Client: What surface does the antibody cover on the target?

Consultant: The target is the thiamine biosynthesis protein ThiS from Streptomycetaceae. The antibody Fv lies across its strands, the neighbouring proline-rich loops and part of a helix.

Client: Here is the target sequence: MTSTVPTRRGPQEGPVRVSVNGEPRLVPPGLSLAALVADLTTASCGVAAALNEAVVPRGQWETTVLGDGDRVEVLTAVQGG

And the starting design: VH: QVQLVESGPEMRKPGESLKISCKTSGYNSALYYIAWVRQLPGKGLQWMGIIFSNGSYTRYHPSVQGHVTMSTDSSLTTAYLQWSSLKASDTGIYYCARLPLRSTNPFAFDSWGQGTLVTVSS VL: DIQLTQSPDSLAVSLGERATINCKSSQSLYDSFFGRNTLAWYQHKSGQPPKLLFFWASTRASGVSDRFSGSGSGTDFTLTIDNLQAEDVALYYCQHSDPLQWNFGQGTKLEIK

Predicted complex (target, then binder):
């Protein structure tokens, strides 16, 4: 179902409030999950991300846009030992 | 250590253009905001605008909207503040300040440039 | 739009005494998502850039003397400087930010009496 008059949250409304591993962040509108994860860690593998308690497959990170009130968890695997 | 280094003092006449800069070093993330904050003679600090480092987001204080332009360079290390036509009332000190994306205080400016004195007089 | 009003505009306090600076906002600064008041304090000494003292109203920034304290919530906030030293002479600003604005109070000038 779509509204015929959209709730206006234009690109000039300001950064959105998110939490990342429990820490507050102000994220610019339109920032992808991929960009956020890349800023948090340089690890090329062993990284998992969840958005609002749902795991987001790595192939979807680039197209997952962060919204106001989103809770992001980024997990980096420890060494296999 | 994060440093913001602003361009040097400027003297101009009304109607002239000016572009000042704020170069960031010592931070190994390309994602952050730069704010411009000014202090006019006899006045306190006033935020002018905020720009995300890759240029994808800007927001201006209404008092300077249309009078100044903020931009960043392609290397994501330098932010600019630009006037196409200066006024005598633009005389003041212009600071850049940073809001890092990775910070426990996303609402506070934790690093500041040294300030650029801009003098506009006939 | 949120307005911040500091009081007093200036004050003079004897060395070793307590200075108290108040900041009042036109609206509550409590952010329900973060569970915090989005109020910061800055010190601005002549010839130097501003220096962050507190954020979240009462959280001390790195390198700030324990003589300083920040308190308050909602619309009323206080910066307190105990055992005033000559080096504390400066302008002091409260500052609020939310996703749309980054407003400063008008500033308070602190001098040695």
């Amino acid at each position: 179902m779509t509204s015929t008059v959209p709730t206006r949250r234009g690109p000039q409304e300001g950064p959105v409030r998110v939490s990342v591993n429990g820490e507050p962040r102000l994220v610019p509108p339109g920032l992808s999950l991929a960009a956020l994860v890349a800023d948090l860690t340089t690890a090329s593998c062993g990284v998992a991300a969840a958005l609002n308690e749902a795991v987001v497959p790595r192939g979807q990170w680039e197209t997952t846009v962060l919204g106001d009130g989103d809770r992001v968890e980024v997990l980096t695997a420890v060494q296999g030992g | 250590q994060v440093q913001l280094v602003e361009s040097g003092p400027e003297m101009r006449k009304p109607g002239e253009s000016l572009k000042i800069s704020c170069k960031t070093s010592g931070y190994n993330s390309a994602l952050y905001y730069i704010a411009w904050v000014r202090q006019l003679p006899g006045k306190g600090l006033q935020w002018m605008g905020i720009i995300f480092s890759n240029g994808s987001y800007t927001r201006y204080h209404p008092s300077v909207q249309g009078h100044v332009t903020m931009s960043t360079d392609s290397s994501l290390t330098t932010a600019y503040l630009q006037w196409s036509s200066l006024k005598a009332s633009d005389t003041g000190i212009y600071y850049c300040a940073r809001l890092p994306l990775r910070s426990t205080n996303p609402f506070a400016f934790d690093s500041w440039g040294q300030g650029t004195l801009v003098t506009v007089s006939s | 739009d949120i307005q911040l009003t500091q009081s007093p505009d200036s004050l003079a306090v004897s060395l070793g005494e307590r200075a108290t600076i108040n900041c009042k906002s036109s609206q509550s600064l409590y952010d329900s998502f973060f569970g915090r008041n989005t109020l910061a304090w800055y010190q601005h000494k002549s010839g130097q850039p501003p220096k962050l003292l507190f954020f979240w109203a009462s959280t001390r920034a790195s390198g700030v003397s324990d003589r300083f304290s920040g308190s308050g919530s909602g619309t009323d906030f206080t910066l307190t400087i105990d055992n005033l030293q000559a080096e504390d002479v400066a302008l002091y600003y409260c500052q609020h930010s939310d996703p749309l604005q980054w407003n400063f109070g008008q500033g308070t000038k602190l001098e040695i009496k």

Consultant: All the structures and binding changes here are computed predictions, not measurements. Numbering is sequential along each chain. Antibody residues are marked heavy-chain or light-chain; the rest are the target's. Each step mutates the best design so far, the template.

Client: Do heavy-chain A30→G and Y33→K cost us any binding?

Consultant: No, predicted binding holds, and the template stays. The lysine gives up the tyrosine's packing on P15 and L26 and its hydrogen bond to the L26 backbone. Heavy-chain F52 picks up P15 and V27, which may compensate. The glycine, like the alanine, only grazes D39.

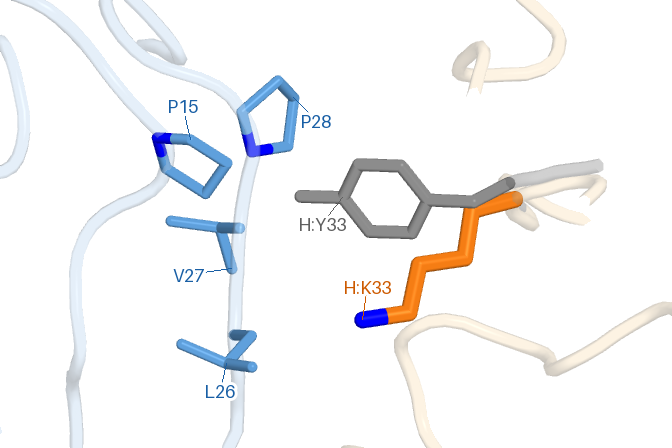
Heavy-chain Y33→K, with the old side chain gray, the new one orange, and target P15, L26, V27 and P28 blue. Dashes in these pictures mark polar contacts in a single prediction; the description keeps to bonds found in a majority of the models.

Client: How does light-chain F34→Q with L100→K compare with the template?

Consultant: It falls short in predicted affinity. Glutamine keeps the contact with P24 but loses R17, whose flat guanidinium group can suit an aromatic partner. The lysine loses only a faint touch on Q12 and G14.

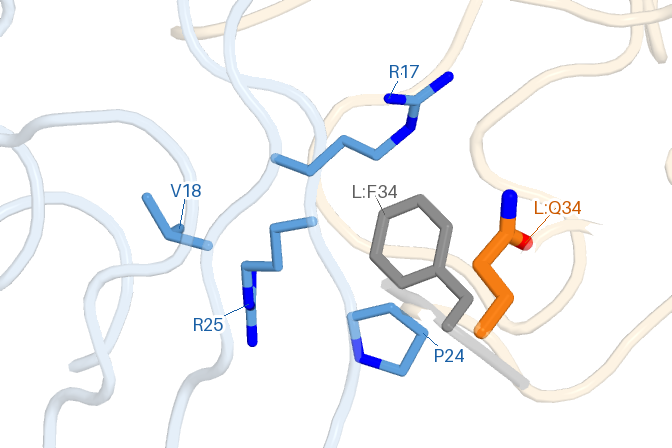
Light-chain F34→Q beside target R17 and P24.

Client: Can heavy-chain S29→R and R59→K with light-chain F34→E out-bind the template?

Consultant: No, it is predicted to fall far short. The original residues hydrogen-bond to D39, hydrogen-bond to the Q12 backbone, and pack against R17 and P24, respectively. The variant cannot be placed reliably, so the cause is unclear.

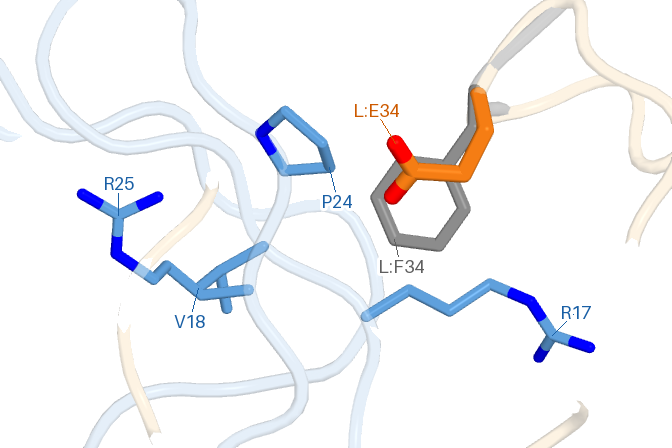
Light-chain F34→E laid onto the template's pose, near target R17 and P24.

Client: Is there a cost to heavy-chain R59→N and P106→V with light-chain F33→N?

Consultant: Yes, modelled binding drops. None of the replacements holds a steady contact. Gone are the arginine's bond to Q12, the proline's packing along P24, R25 and L26, and the ring's contact with R17, V18 and G69. A new salt bridge from light-chain D98 to R17 apparently cannot compensate.

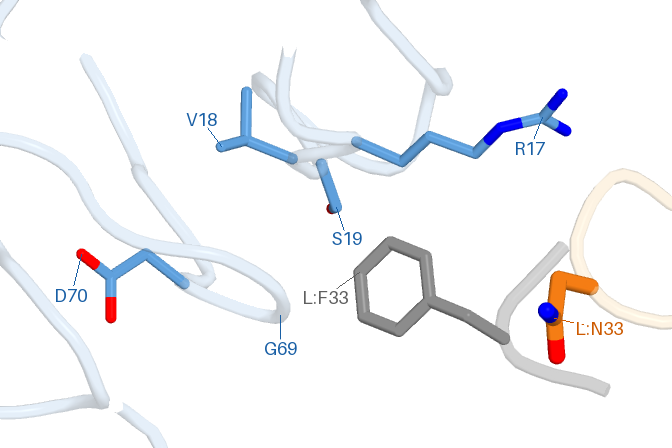
Light-chain F33→N beside target R17, V18 and G69.

Client: Where does heavy-chain Y57→R with light-chain F34→L stand against the template?

Consultant: Far below it in predicted affinity. In the template, the tyrosine rests on G14, P15, P28 and P29, and the phenylalanine on R17 and P24. Removing both rings plausibly undoes that packing, but there is no trustworthy pose to confirm it.

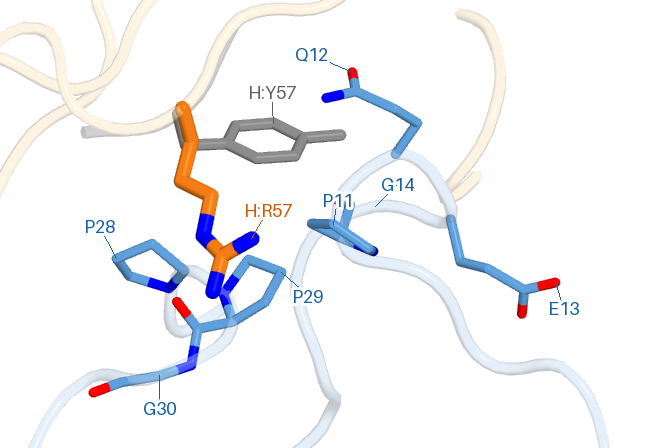
Heavy-chain Y57→R laid onto the template's pose, near target G14, P28 and P29.

Client: Can heavy-chain A30→P with Y33→F beat the template?

Consultant: Yes, it is predicted to, and it becomes the new template. Phenylalanine forfeits the hydrogen bond to L26 but extends its packing from P15 and L26 to V27 and P28. This nonpolar patch may prefer a ring without a hydroxyl. The proline hardly meets D39 but could stiffen its loop, so neither mutation earns sole credit.

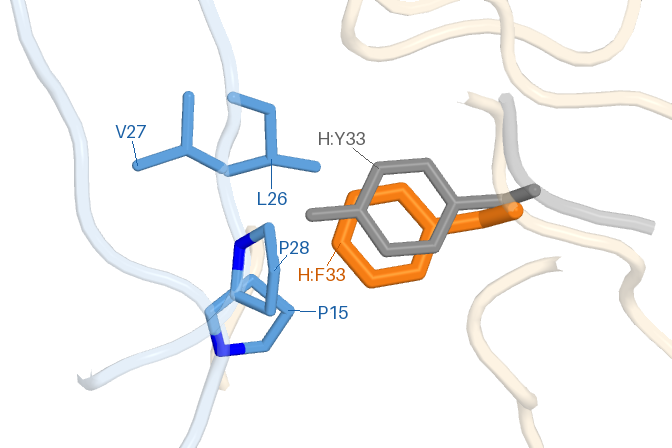
Heavy-chain Y33→F beside target P15, L26, V27 and P28.

Client: Do we lose binding with heavy-chain F33→Y and light-chain F33→N?

Consultant: Yes, the predicted loss is large, and the pose shifts. Tyrosine regains the L26 backbone bond but leaves V27 and P28. Asparagine merely brushes R17, where the light-chain ring covers R17, V18, S19, G69 and R71.

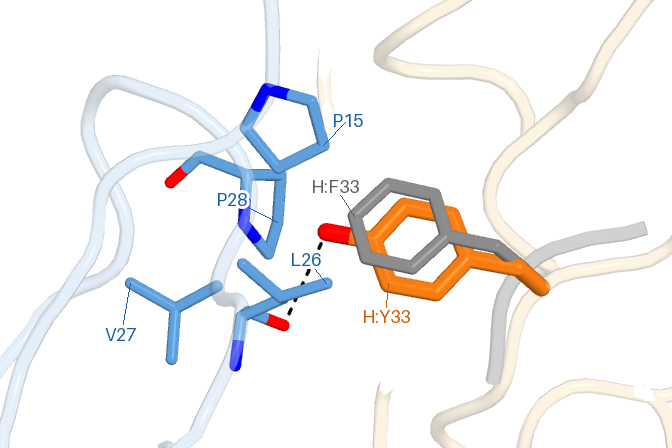
Heavy-chain F33→Y beside target P15, L26, V27 and P28.

Client: How does heavy-chain F33→P with light-chain W102→F compare?

Consultant: Its computed binding falls far short of the template's. Proline abandons the patch of P15, L26, V27 and P28, and the smaller light-chain ring loses L26. Both positions may need bulk to reach the target.

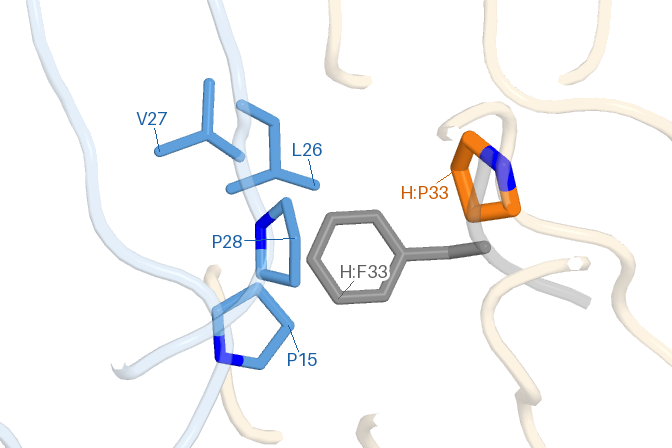
Heavy-chain F33→P beside target P15, L26, V27 and P28.

Client: Can heavy-chain Y57→F with F107→E bind more tightly than the template?

Consultant: No, it is expected to bind more weakly. The new phenylalanine preserves the tyrosine's packing but loses the hydrogen bond to the E13 backbone seen in this template. Glutamate scarcely reaches R17 and L26, trading the ring's packing for a charge that forms no salt bridge.

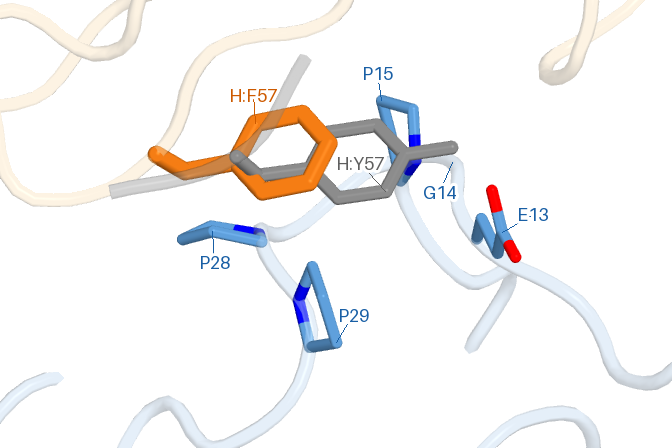
Heavy-chain Y57→F beside target E13, G14, P15, P28 and P29.

Client: Do heavy-chain R59→N and R102→Q cost anything?

Consultant: No, modelled binding holds, and the template is unchanged. Asparagine loses Q12 and G14. Glutamine replaces the salt bridge to D39 with a hydrogen bond, keeps the backbone bond and adds packing on L40. Neither positive charge seems essential.

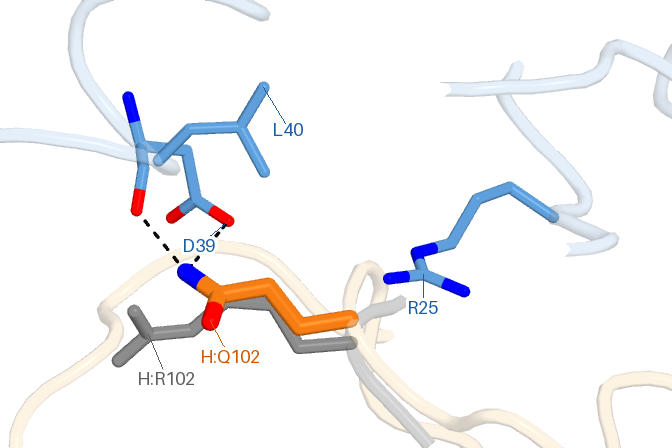
Heavy-chain R102→Q beside target R25, D39 and L40.

Client: How does heavy-chain F33→H with light-chain F33→Y measure up?

Consultant: It is far behind the template in predicted affinity. The smaller, more polar histidine retains only V27. The tyrosine gains hydrogen bonds to S19 and the D70 backbone but stops packing on S19 and R71. Lost nonpolar contact may outweigh the new bonds, though either mutation could be responsible.

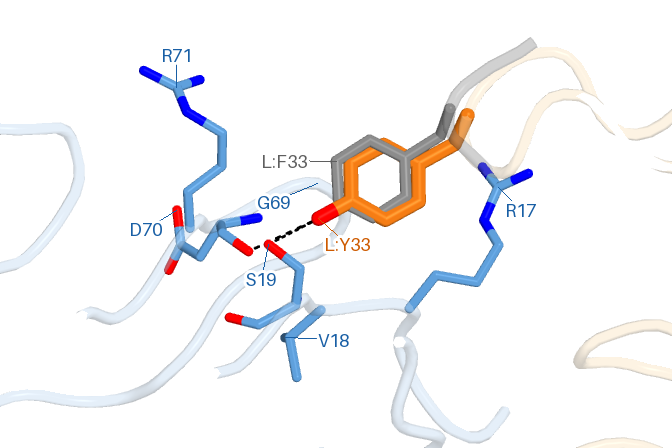
Light-chain F33→Y beside target R17, S19, G69, D70 and R71.

Client: Can heavy-chain R102→L with light-chain F34→Y out-bind the template?

Consultant: No, the prediction is a tie, so the template stays. Leucine gives up D39 and leans on L40. Tyrosine keeps R17 and P24 while adding hydrogen bonds to the V18 and R25 backbones. The effects may cancel, or both may be small.

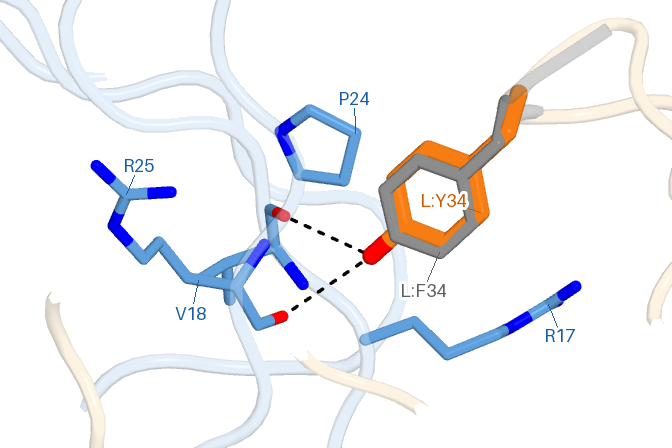
Light-chain F34→Y beside target R17, V18, P24 and R25.

Client: Do heavy-chain L101→P and T104→P sacrifice any binding?

Consultant: No, predicted binding improves, and both join the template. Heavy-chain P101 keeps the backbone hydrogen bond to R25 but loses V27, and heavy-chain P104 makes no lasting contact. Heavy-chain R102 also ends up near the like charge of R25. These contacts do not explain the gain; the prolines may help hold the loop in its bound shape.

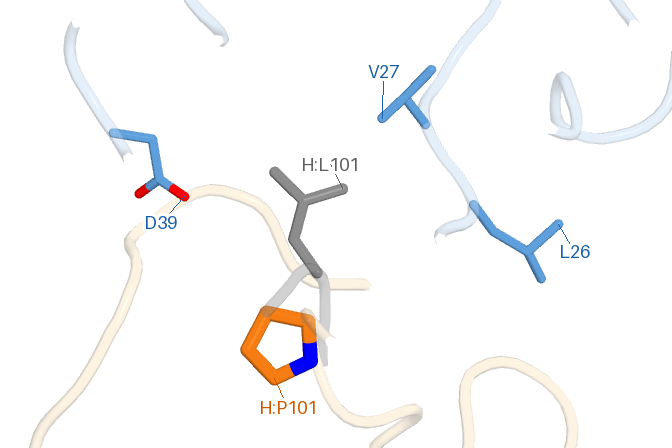
Heavy-chain L101→P beside target L26, V27 and D39.

Client: How does heavy-chain F52→L with light-chain P99→A and L100→Q compare?

Consultant: It is predicted to outperform the template, and replaces it. The leucine still rests on P28. Where the old light-chain residues only skim the target, alanine packs against L26 and glutamine hydrogen-bonds to the G14 backbone. That closer fit may explain the gain, but no mutation is isolated.

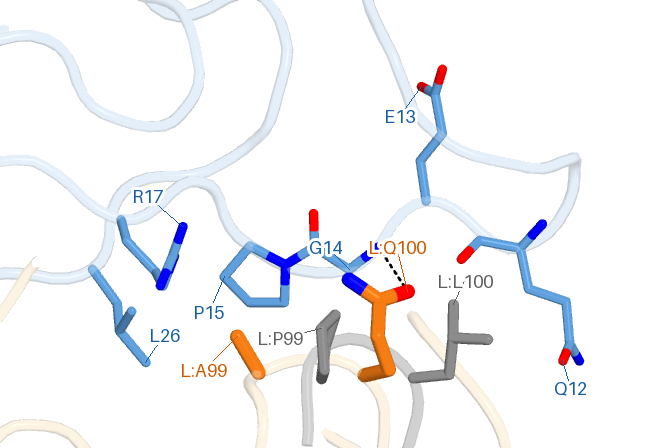
Light-chain P99→A and L100→Q beside target G14, P15 and L26.

Client: Can heavy-chain L31→Y with P104→M improve on the template?

Consultant: No, its computed binding is far weaker. The tyrosine keeps target L31 and D39 and adds A35, while methionine packs on P24, which the proline only grazes. The added contacts leave the loss unexplained, although crowding or a looser loop is possible.

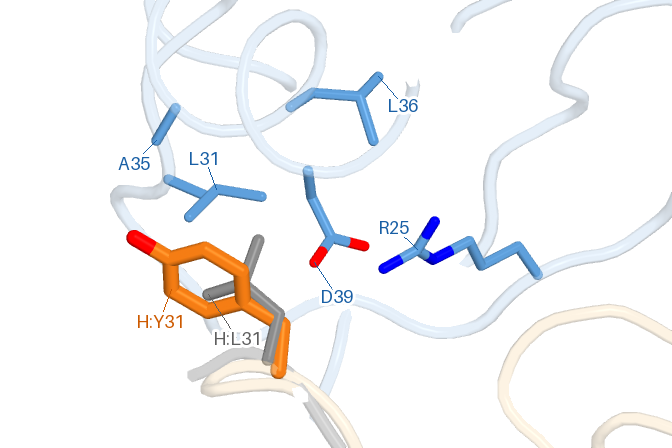
Heavy-chain L31→Y beside target L31, A35 and D39.

Client: Which design is best overall?

Consultant: The one carrying heavy-chain A30→P, Y33→F, F52→L, L101→P and T104→P with light-chain P99→A and L100→Q. It is predicted to bind far better than the start, and its interface is modelled with confidence.

Its sequence is: VH: QVQLVESGPEMRKPGESLKISCKTSGYNSPLYFIAWVRQLPGKGLQWMGIILSNGSYTRYHPSVQGHVTMSTDSSLTTAYLQWSSLKASDTGIYYCARLPPRSPNPFAFDSWGQGTLVTVSS VL: DIQLTQSPDSLAVSLGERATINCKSSQSLYDSFFGRNTLAWYQHKSGQPPKLLFFWASTRASGVSDRFSGSGSGTDFTLTIDNLQAEDVALYYCQHSDAQQWNFGQGTKLEIK

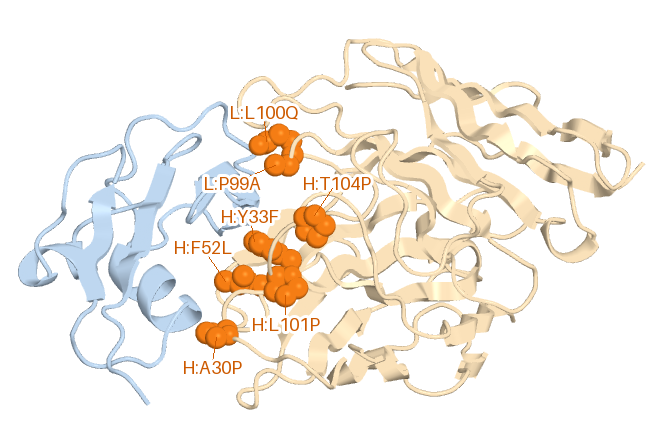
The final complex, with the target pale blue, the antibody pale orange, and side chains that differ from the start as orange spheres.

Client: What does this target want from a binder?

Consultant: The predictions favor aromatic packing on the patch formed by P15 and L26 to P29. That means phenylalanine at heavy-chain 33 and 107 and tyrosine at heavy-chain 57, supported by heavy-chain P106 and light-chain W102. Around R17, they favor light-chain F33, an aromatic ring at light-chain 34, and the salt bridge from light-chain D31, which no step varies.

The best design also offers a polar side chain at light-chain 100 to the G14 backbone, a small one at light-chain 99, and prolines at heavy-chain 30, 101 and 104. Heavy-chain 52, 59 and 102 appear more tolerant of change.

The predictions argue against swapping the main rings for small or polar residues, although the variant with lysine at heavy-chain 33 ties the start. They also disfavor enlarging heavy-chain 31 and 104 together. Since every step combines mutations, each preference for a single position remains an inference.